# Fitting a minibinder to an acylphosphatase surface

How can a small helical protein grip a surface where greasy and charged groups sit side by side? This site on acylphosphatase from Novosphingobium presents loops bearing phenylalanine, proline and alanine beside a helix carrying both arginine and glutamate. Covering nonpolar groups is generally favorable, but polar groups stripped of water need new partners.

Target sequence: MVQCCRVVISGRVQGVFFREWTVGVARELGVTGWVRNCSDGTVEVKAMGAPHLLDQFTARLREGSPASQVTAVQVESPAPEDFRGSSRRQTV

Starting binder, 93 residues: SKLEKVYFVGDLMQDVLDEYVDYDEEEISKKTLKILKKPLKKILKKYFGKDSKKLSKEMSKKFDKKLKKGKLNSSEILKIAMKILLKFVKKNN

The predicted pose of the binder on its target:
Amino acid sequence: MVQCCRVVISGRVQGVFFREWTVGVARELGVTGWVRNCSDGTVEVKAMGAPHLLDQFTARLREGSPASQVTAVQVESPAPEDFRGSSRRQTV
Amino acid sequence: SKLEKVYFVGDLMQDVLDEYVDYDEEEISKKTLKILKKPLKKILKKYFGKDSKKLSKEMSKKFDKKLKKGKLNSSEILKIAMKILLKFVKKNN
Repeated sequence: MVQCCRVVISGRVQGVFFREWTVGVARELGVTGWVRNCSDGTVEVKAMGAPHLLDQFTARLREGSPASQVTAVQVESPAPEDFRGSSRRQTV
Repeated sequence: SKLEKVYFVGDLMQDVLDEYVDYDEEEISKKTLKILKKPLKKILKKYFGKDSKKLSKEMSKKFDKKLKKGKLNSSEILKIAMKILLKFVKKNN
């Protein structure tokens, strides 16, 4: 069963190579979606995959990239959406 | 720190890639790579000064090799750049 979630990551998460690190984790776990920097200083991720893989993925995001300091991770499980690769953000 | 600078530079390079590379494409074209090299060199010059020519030359060589094999995308550019920069700061510790 494939699910979709939206994740918003707060802390020192921009300017620390977080986006590409996130792509690496997603690739490792077989999760698809996208990641972007937001103007409010957060990183936003939309991710699609099996529920247990999404749980592992979000747990990794709480750890963060080597240079980051994650202070909060907000997870929303929206209805499945079409990820047919039309995003203009870095895809996972 | 030198390490923090490398991660910051990598993040800036990602901003350049986000501007110039269509994320619907898995492979970067020769034309697109040619366009990318100038702003990437500019970032290197700003943060690595006199060493930027050597770093830029090494990166360009590896980018061209991967392009020839049809294996160059945004993630591969960043992987190559980060590996070279991390090695450089470690060597000059």

Every structure and every effect on binding described here came from computation, and none was measured.

The starting binder engaged the site mainly through helices 1 and 4. Each trial mutated the parent, meaning the best design so far, and was judged against it. Residues belong to the binder unless identified as the target's.

## Trial 1: Asp11Ala + Tyr23Ser

Asp11Ala + Tyr23Ser was predicted to impair binding severely. In the parent, Asp11 on helix 1 hydrogen-bonded to the backbone of target Gly15 and Phe17 and formed a salt bridge with target Arg19, while loop residue Tyr23 rested on target Gln90. The variant could not be placed reliably, plausibly because alanine's methyl group cannot make those polar bonds.

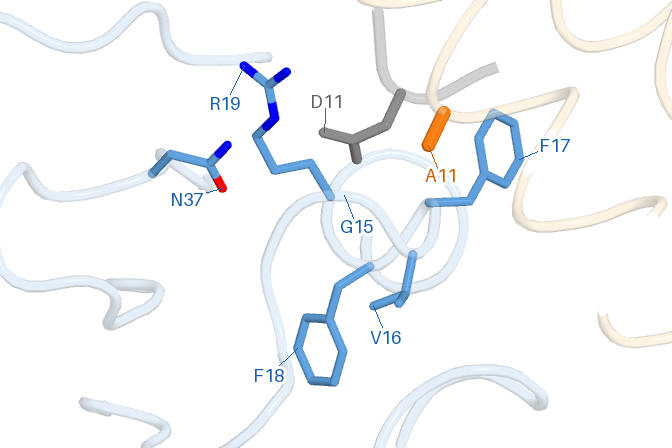
Asp11Ala near target Gly15, Phe17 and Arg19, with the old side chain gray, the new one orange and target residues blue. Each close-up shows one of several predicted models, with close polar atoms joined by dashes; the discussion ignores those that don't recur across predictions.

## Trial 2: Asp11Ser + Tyr23Met

Asp11Ser + Tyr23Met came out behind in the prediction. Ser11 still touched target Gly15 but lacked aspartate's hydrogen bonds and salt bridge. Met23 only grazed target Arg84, and Asp24 came close to the similarly charged target Glu20. Any of these changes could have contributed.

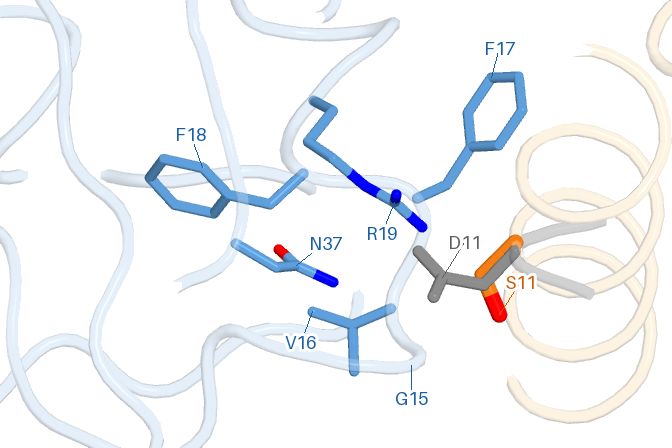
Asp11Ser beside target Gly15, Phe17 and Arg19.

## Trial 3: Asp18Arg + Asp24Gly

Asp18Arg + Asp24Gly gave a large predicted loss, with no dependable bound model. Asp18 on helix 1 had paired with target Arg19, so reversing its charge probably turned attraction into repulsion. Asp24 had no stable target contact, although glycine could have loosened its loop.

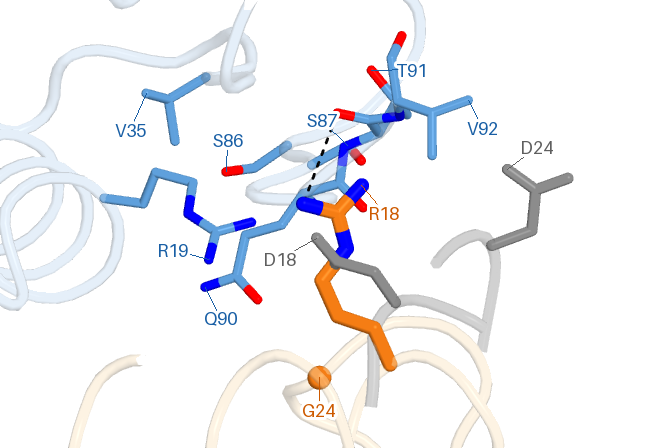
Asp18Arg + Asp24Gly with target Arg19, Ser87 and Gln90.

## Trial 4: Gln14Asn + Leu78Tyr

With Gln14Asn + Leu78Tyr, the design was predicted to bind far worse. Gln14 on helix 1 had lain against target Arg19 and hydrogen-bonded to the backbone of target Glu20, while Leu78 on helix 4 contacted target Phe17 and Glu20. The new arrangement was uncertain, but asparagine may have been too short or tyrosine too bulky.

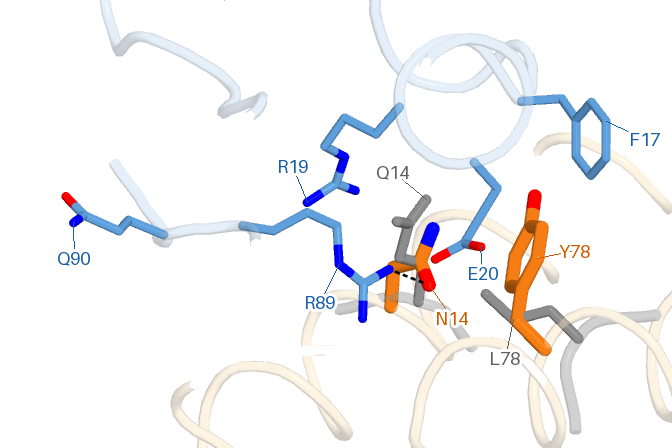
Gln14Asn + Leu78Tyr near target Phe17, Arg19 and Glu20.

## Trial 5: Asp11Glu + Ser75Tyr

Asp11Glu + Ser75Tyr fell far behind in the prediction and yielded no trustworthy complex. Glutamate kept the charge, but its extra methylene may have misaligned the bonds to the target loop. Alternatively, tyrosine may not have fitted on helix 4, where the small Ser75 had hydrogen-bonded to target Glu20 and Arg27.

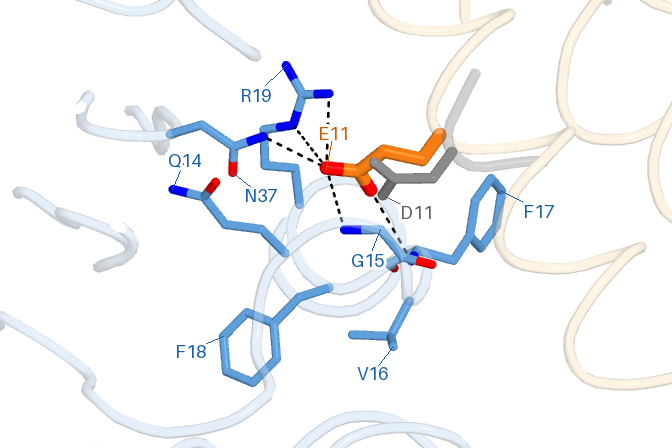
Asp11Glu with target Gly15, Phe17 and Arg19.

## Trial 6: Tyr7Arg + Gln14Ser

Tyr7Arg + Gln14Ser was predicted to impair binding greatly, leaving the binder's placement unresolved. Tyr7 on helix 1 had covered target Val16, Phe17, Pro66 and Ala67, a nonpolar patch likely to suit a ring better than a charge. Serine probably also lacked the reach of Gln14.

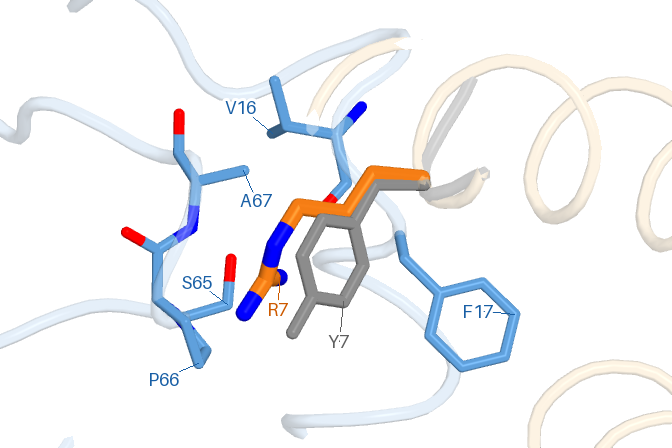
Tyr7Arg, overlaid on the parent's pose, near target Val16, Phe17, Pro66 and Ala67.

## Trial 7: Asp11Lys + Asp18Asn

Asp11Lys + Asp18Asn brought a large predicted loss and no reliable bound structure. Both aspartates had formed salt bridges with target Arg19. Neutralizing one and making the other positive probably left helix 1 poorly matched to that arginine.

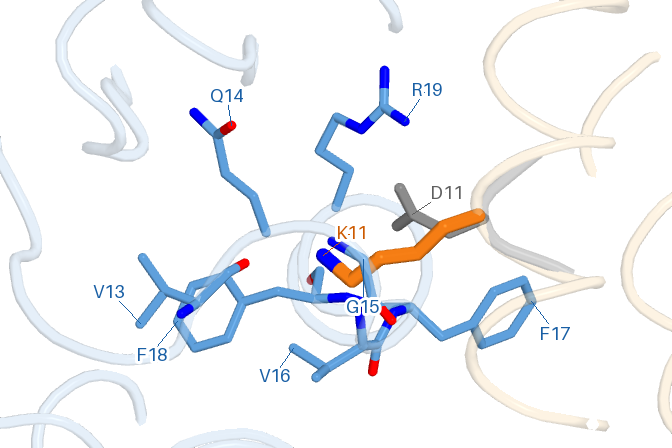
Asp11Lys, overlaid on the parent's pose, near target Gly15, Phe17 and Arg19.

## Trial 8: Tyr23Phe + Leu33Met

The Tyr23Phe + Leu33Met variant was predicted to bind worse. The binder shifted, and Phe23 lay against target Arg88 and Arg89, whereas tyrosine had met target Gln90. Position 33 on helix 2 made no lasting target contact in either form, but an effect on the binder's own packing remained possible.

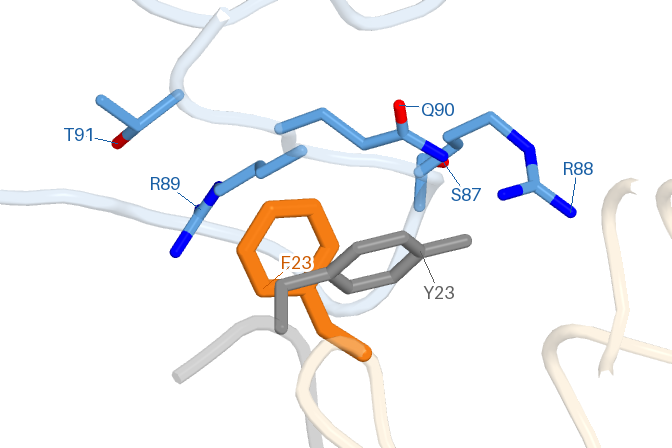
Tyr23Phe beside target Arg88, Arg89 and Gln90.

## Trial 9: Leu78Tyr + Met82Glu

Leu78Tyr + Met82Glu came out far behind in the prediction, without a well-defined complex. Leu78 and Met82 had both pressed against target Phe17 from helix 4. Glutamate would be costly to bury beside that ring, though tyrosine, also present in trial 4, may have been disruptive itself.

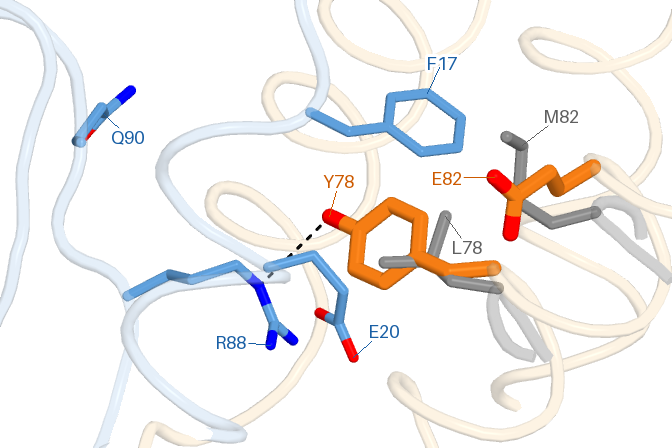
Leu78Tyr + Met82Glu near target Phe17 and Glu20.

## Trial 10: Tyr7Arg + Gln14Arg

For Tyr7Arg + Gln14Arg, the predicted loss was large, and the binder found no convincing position. The ring covering the target's nonpolar patch was again removed, and Arg14 may have added repulsion from target Arg19.

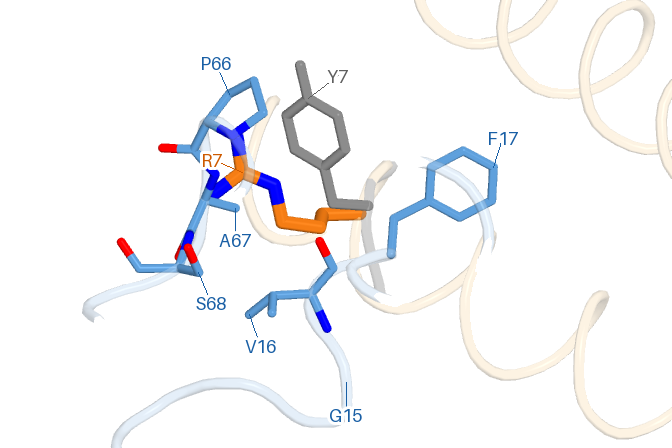
Tyr7Arg, overlaid on the parent's pose, with target Phe17, Pro66 and Ala67.

## Trial 11: Lys2Gln + Lys79Asn

Lys2Gln + Lys79Asn was predicted to improve binding, and this variant became the parent. Neither lysine had held a stable target contact, nor did Gln2 on helix 1. Asn79 on helix 4 only brushed target Glu20, although later comparisons showed a hydrogen bond there. These slim contacts did not clearly explain the gain.

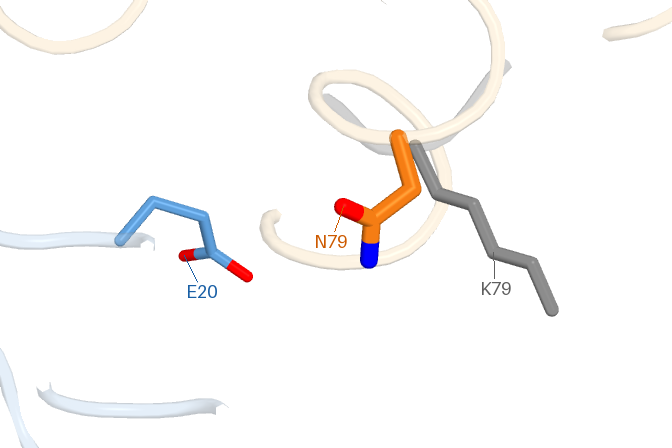
Lys79Asn beside target Glu20.

## Trial 12: Leu17Val + Tyr23Phe

Leu17Val + Tyr23Phe came out ahead in the prediction, and both mutations were kept. Val17 on helix 1 lightly touched target Arg88, whereas leucine had lacked a steady contact. The ring at position 23 went from grazing target Arg88 to resting on target Ser87.

Asp18 switched its salt bridge from target Arg19 to target Arg88, which also gained contact with Gln14 and a hydrogen bond from Ser74. This rearrangement may explain the result. Since Tyr23Phe had accompanied a loss in trial 8, it could not be called favorable by itself.

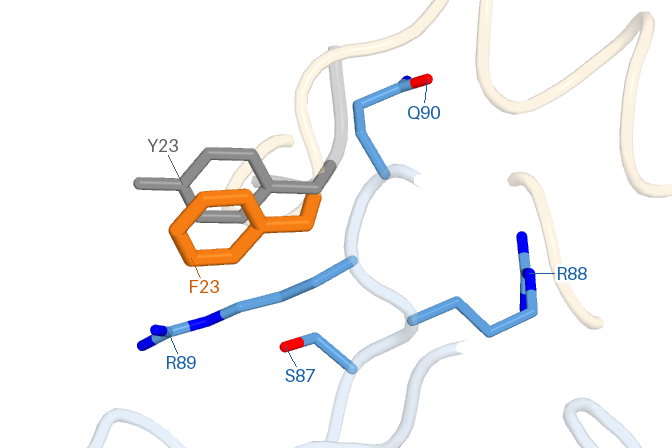
Tyr23Phe with target Ser87 and Arg88.

## Trial 13: Ser75Asn + Met82Ile

Ser75Asn + Met82Ile was predicted to impair binding sharply. Asn75 retained hydrogen bonds to target Glu20 and Arg27, and Ile82 still met target Phe17. Asn75 and Gln14 now pressed on target Glu20, while Asn79 lost its hydrogen bond to it. Crowding was possible, but these modest changes did not account for so large a loss.

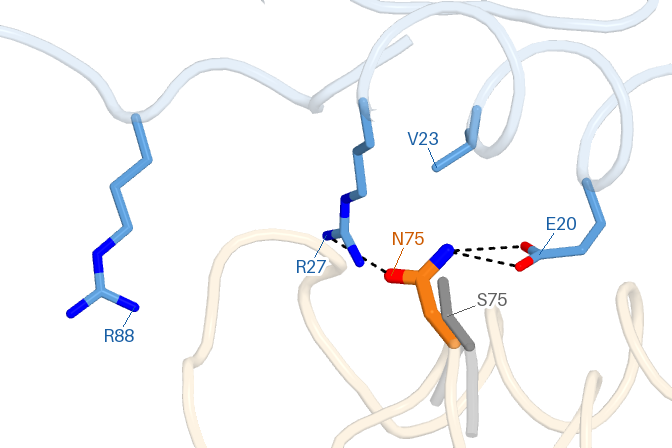
Ser75Asn near target Glu20, Val23 and Arg27.

## Trial 14: Phe8Lys + Gly10Leu

Phe8Lys + Gly10Leu, both on helix 1, produced a predicted loss. Leu10 settled against target Phe17, which glycine had hardly reached, but Lys8 gave up most of phenylalanine's contact with target Gly15. Hydrogen bonds from Asp11 to target Gly15 and from Asn79 to target Glu20 disappeared, and Asp24 approached that same glutamate. These costs may have outweighed the added packing and a new salt bridge between Glu25 and target Arg27.

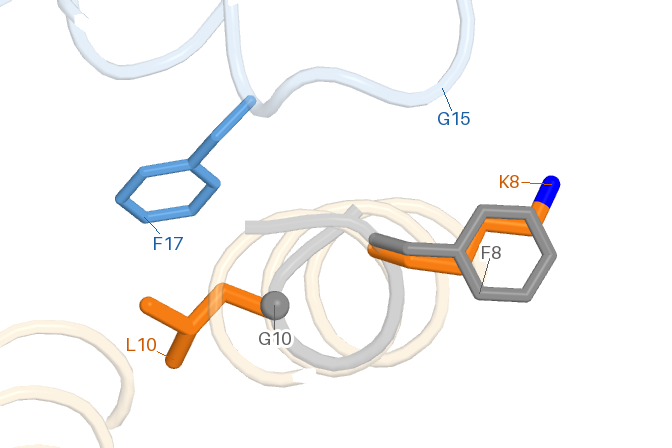
Phe8Lys + Gly10Leu beside target Gly15 and Phe17.

## Trial 15: Asp11Ser + Ile28Val

With Asp11Ser + Ile28Val, the design was predicted to bind worse. As in trial 2, serine touched target Gly15 but lost the bonds to the target's backbone and Arg19. Loop position 28 had no persistent target contact before or after, making the missing carboxylate the likelier cause.

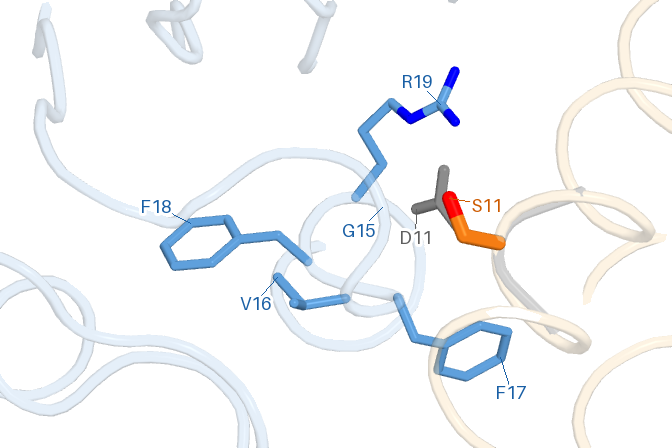
Asp11Ser near target Gly15, Phe17 and Arg19.

## Trial 16: Gly10Leu + Gln14Glu

Gly10Leu + Gln14Glu gave a predicted gain, and the variant became the parent. Leu10 again added nonpolar contact with target Phe17. Glu14 kept the hydrogen bond to the backbone of target Glu20, touched target Phe17 and added a salt bridge with target Arg19. Asp18 also returned to that arginine from target Arg88.

Better packing and charge pairing apparently outweighed placing Glu14 near the negative side chain of target Glu20. Leucine also favors helices more than glycine does, though trial 14 showed that Leu10 did not guarantee a gain.

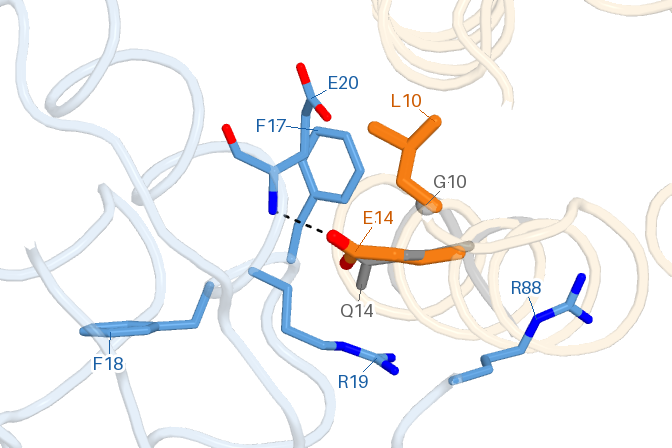
Gly10Leu + Gln14Glu with target Phe17, Arg19 and Glu20.

## Trial 17: Glu4Tyr + Asp11Phe

Glu4Tyr + Asp11Phe landed far behind in the prediction, with no credible bound arrangement. Glu4 on helix 1 had no regular target partner. The likelier problem was Phe11, a bulky ring unable to reproduce aspartate's bonds to the target's loop and Arg19.

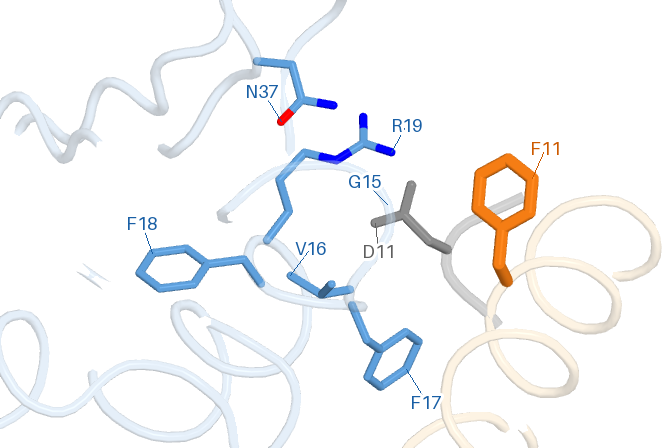
Asp11Phe beside target Gly15, Phe17 and Arg19.

## Trial 18: Tyr7Glu + Asp15Ala

Tyr7Glu + Asp15Ala was predicted to impair binding heavily, and the complex could not be modelled with confidence. A charge replaced the ring lying on target Phe17, Pro66 and Ala67, while alanine removed the helix 1 carboxylate that Asp15 had offered target Arg19. Either could have been costly.

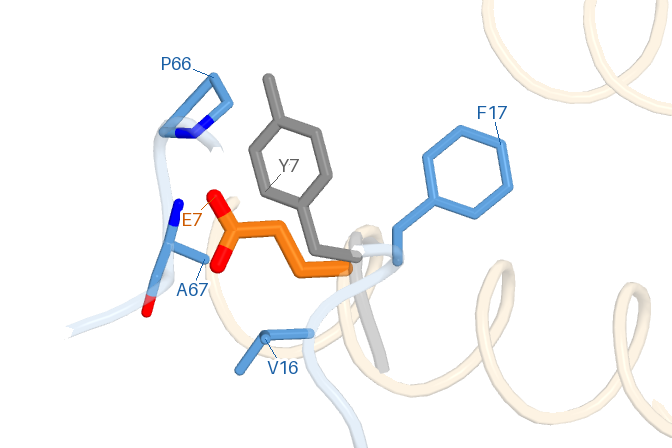
Tyr7Glu, overlaid on the parent's pose, near target Phe17, Pro66 and Ala67.

## Trial 19: Phe8Tyr + Glu14Gln

Phe8Tyr + Glu14Gln came out behind in the prediction. Tyr8 still contacted target Gly15, but neutral Gln14 could not form a salt bridge with target Arg19. The binder shifted, separating Asp18 from that arginine and breaking the hydrogen bonds from Asp11 to target Gly15 and Asn79 to target Glu20. This suggested a benefit from charge at position 14, although tyrosine's added hydroxyl may also have mattered.

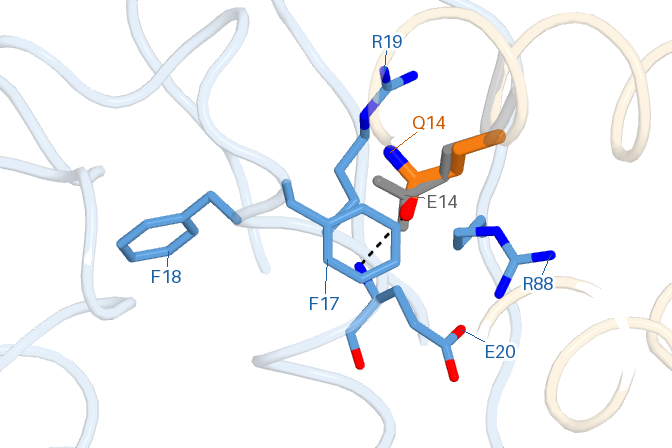
Glu14Gln with target Phe17, Arg19, Glu20 and Arg88.

## The resulting design

The best design came from trial 16 and carried Lys2Gln + Gly10Leu + Gln14Glu + Leu17Val + Tyr23Phe + Lys79Asn. It was predicted to bind far better than the starting binder, with a confidently modelled interface.

Final sequence: SQLEKVYFVLDLMEDVVDEYVDFDEEEISKKTLKILKKPLKKILKKYFGKDSKKLSKEMSKKFDKKLKKGKLNSSEILNIAMKILLKFVKKNN

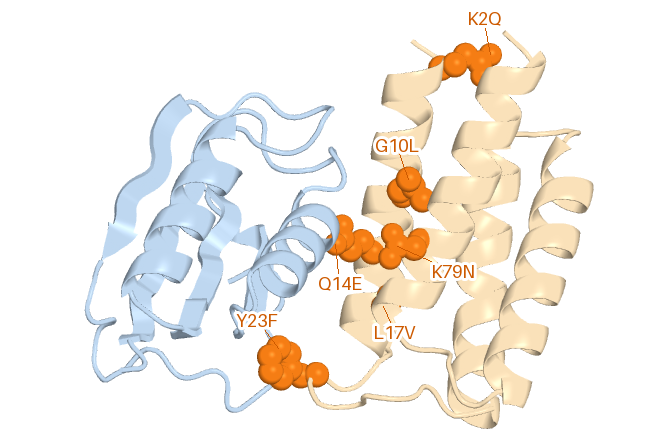
The whole final complex, with the target pale blue, the binder pale orange and side chains that differ from the start as orange spheres.

## What this target wants from a binder

The predictions favored an acidic face on helix 1, with Asp11, Glu14, Asp15 and Asp18 gathered around target Arg19. Aspartate at position 11 had the strongest support: it also hydrogen-bonded to the target's loop backbone, and every variant replacing it fell behind.

Beside these charges, the predictions favored hydrophobic cover for target Phe17 from Tyr7, Leu10, Leu78 and Met82. Aromatic rings extended the interface, with Tyr7 reaching target Pro66 and Ala67, Phe8 lying on target Gly15 and Phe23 on target Arg88. On helix 4, compact polar residues suited the charged target helix, Ser75 bonding to target Glu20 and Arg27, and Asn79 to target Glu20.

Because mutations came in pairs, individual preferences remain inferences. The predictions nevertheless argued against positive charges or lost carboxylates near target Arg19, charged residues at positions 7, 8 and 82, and larger side chains at positions 75 and 78.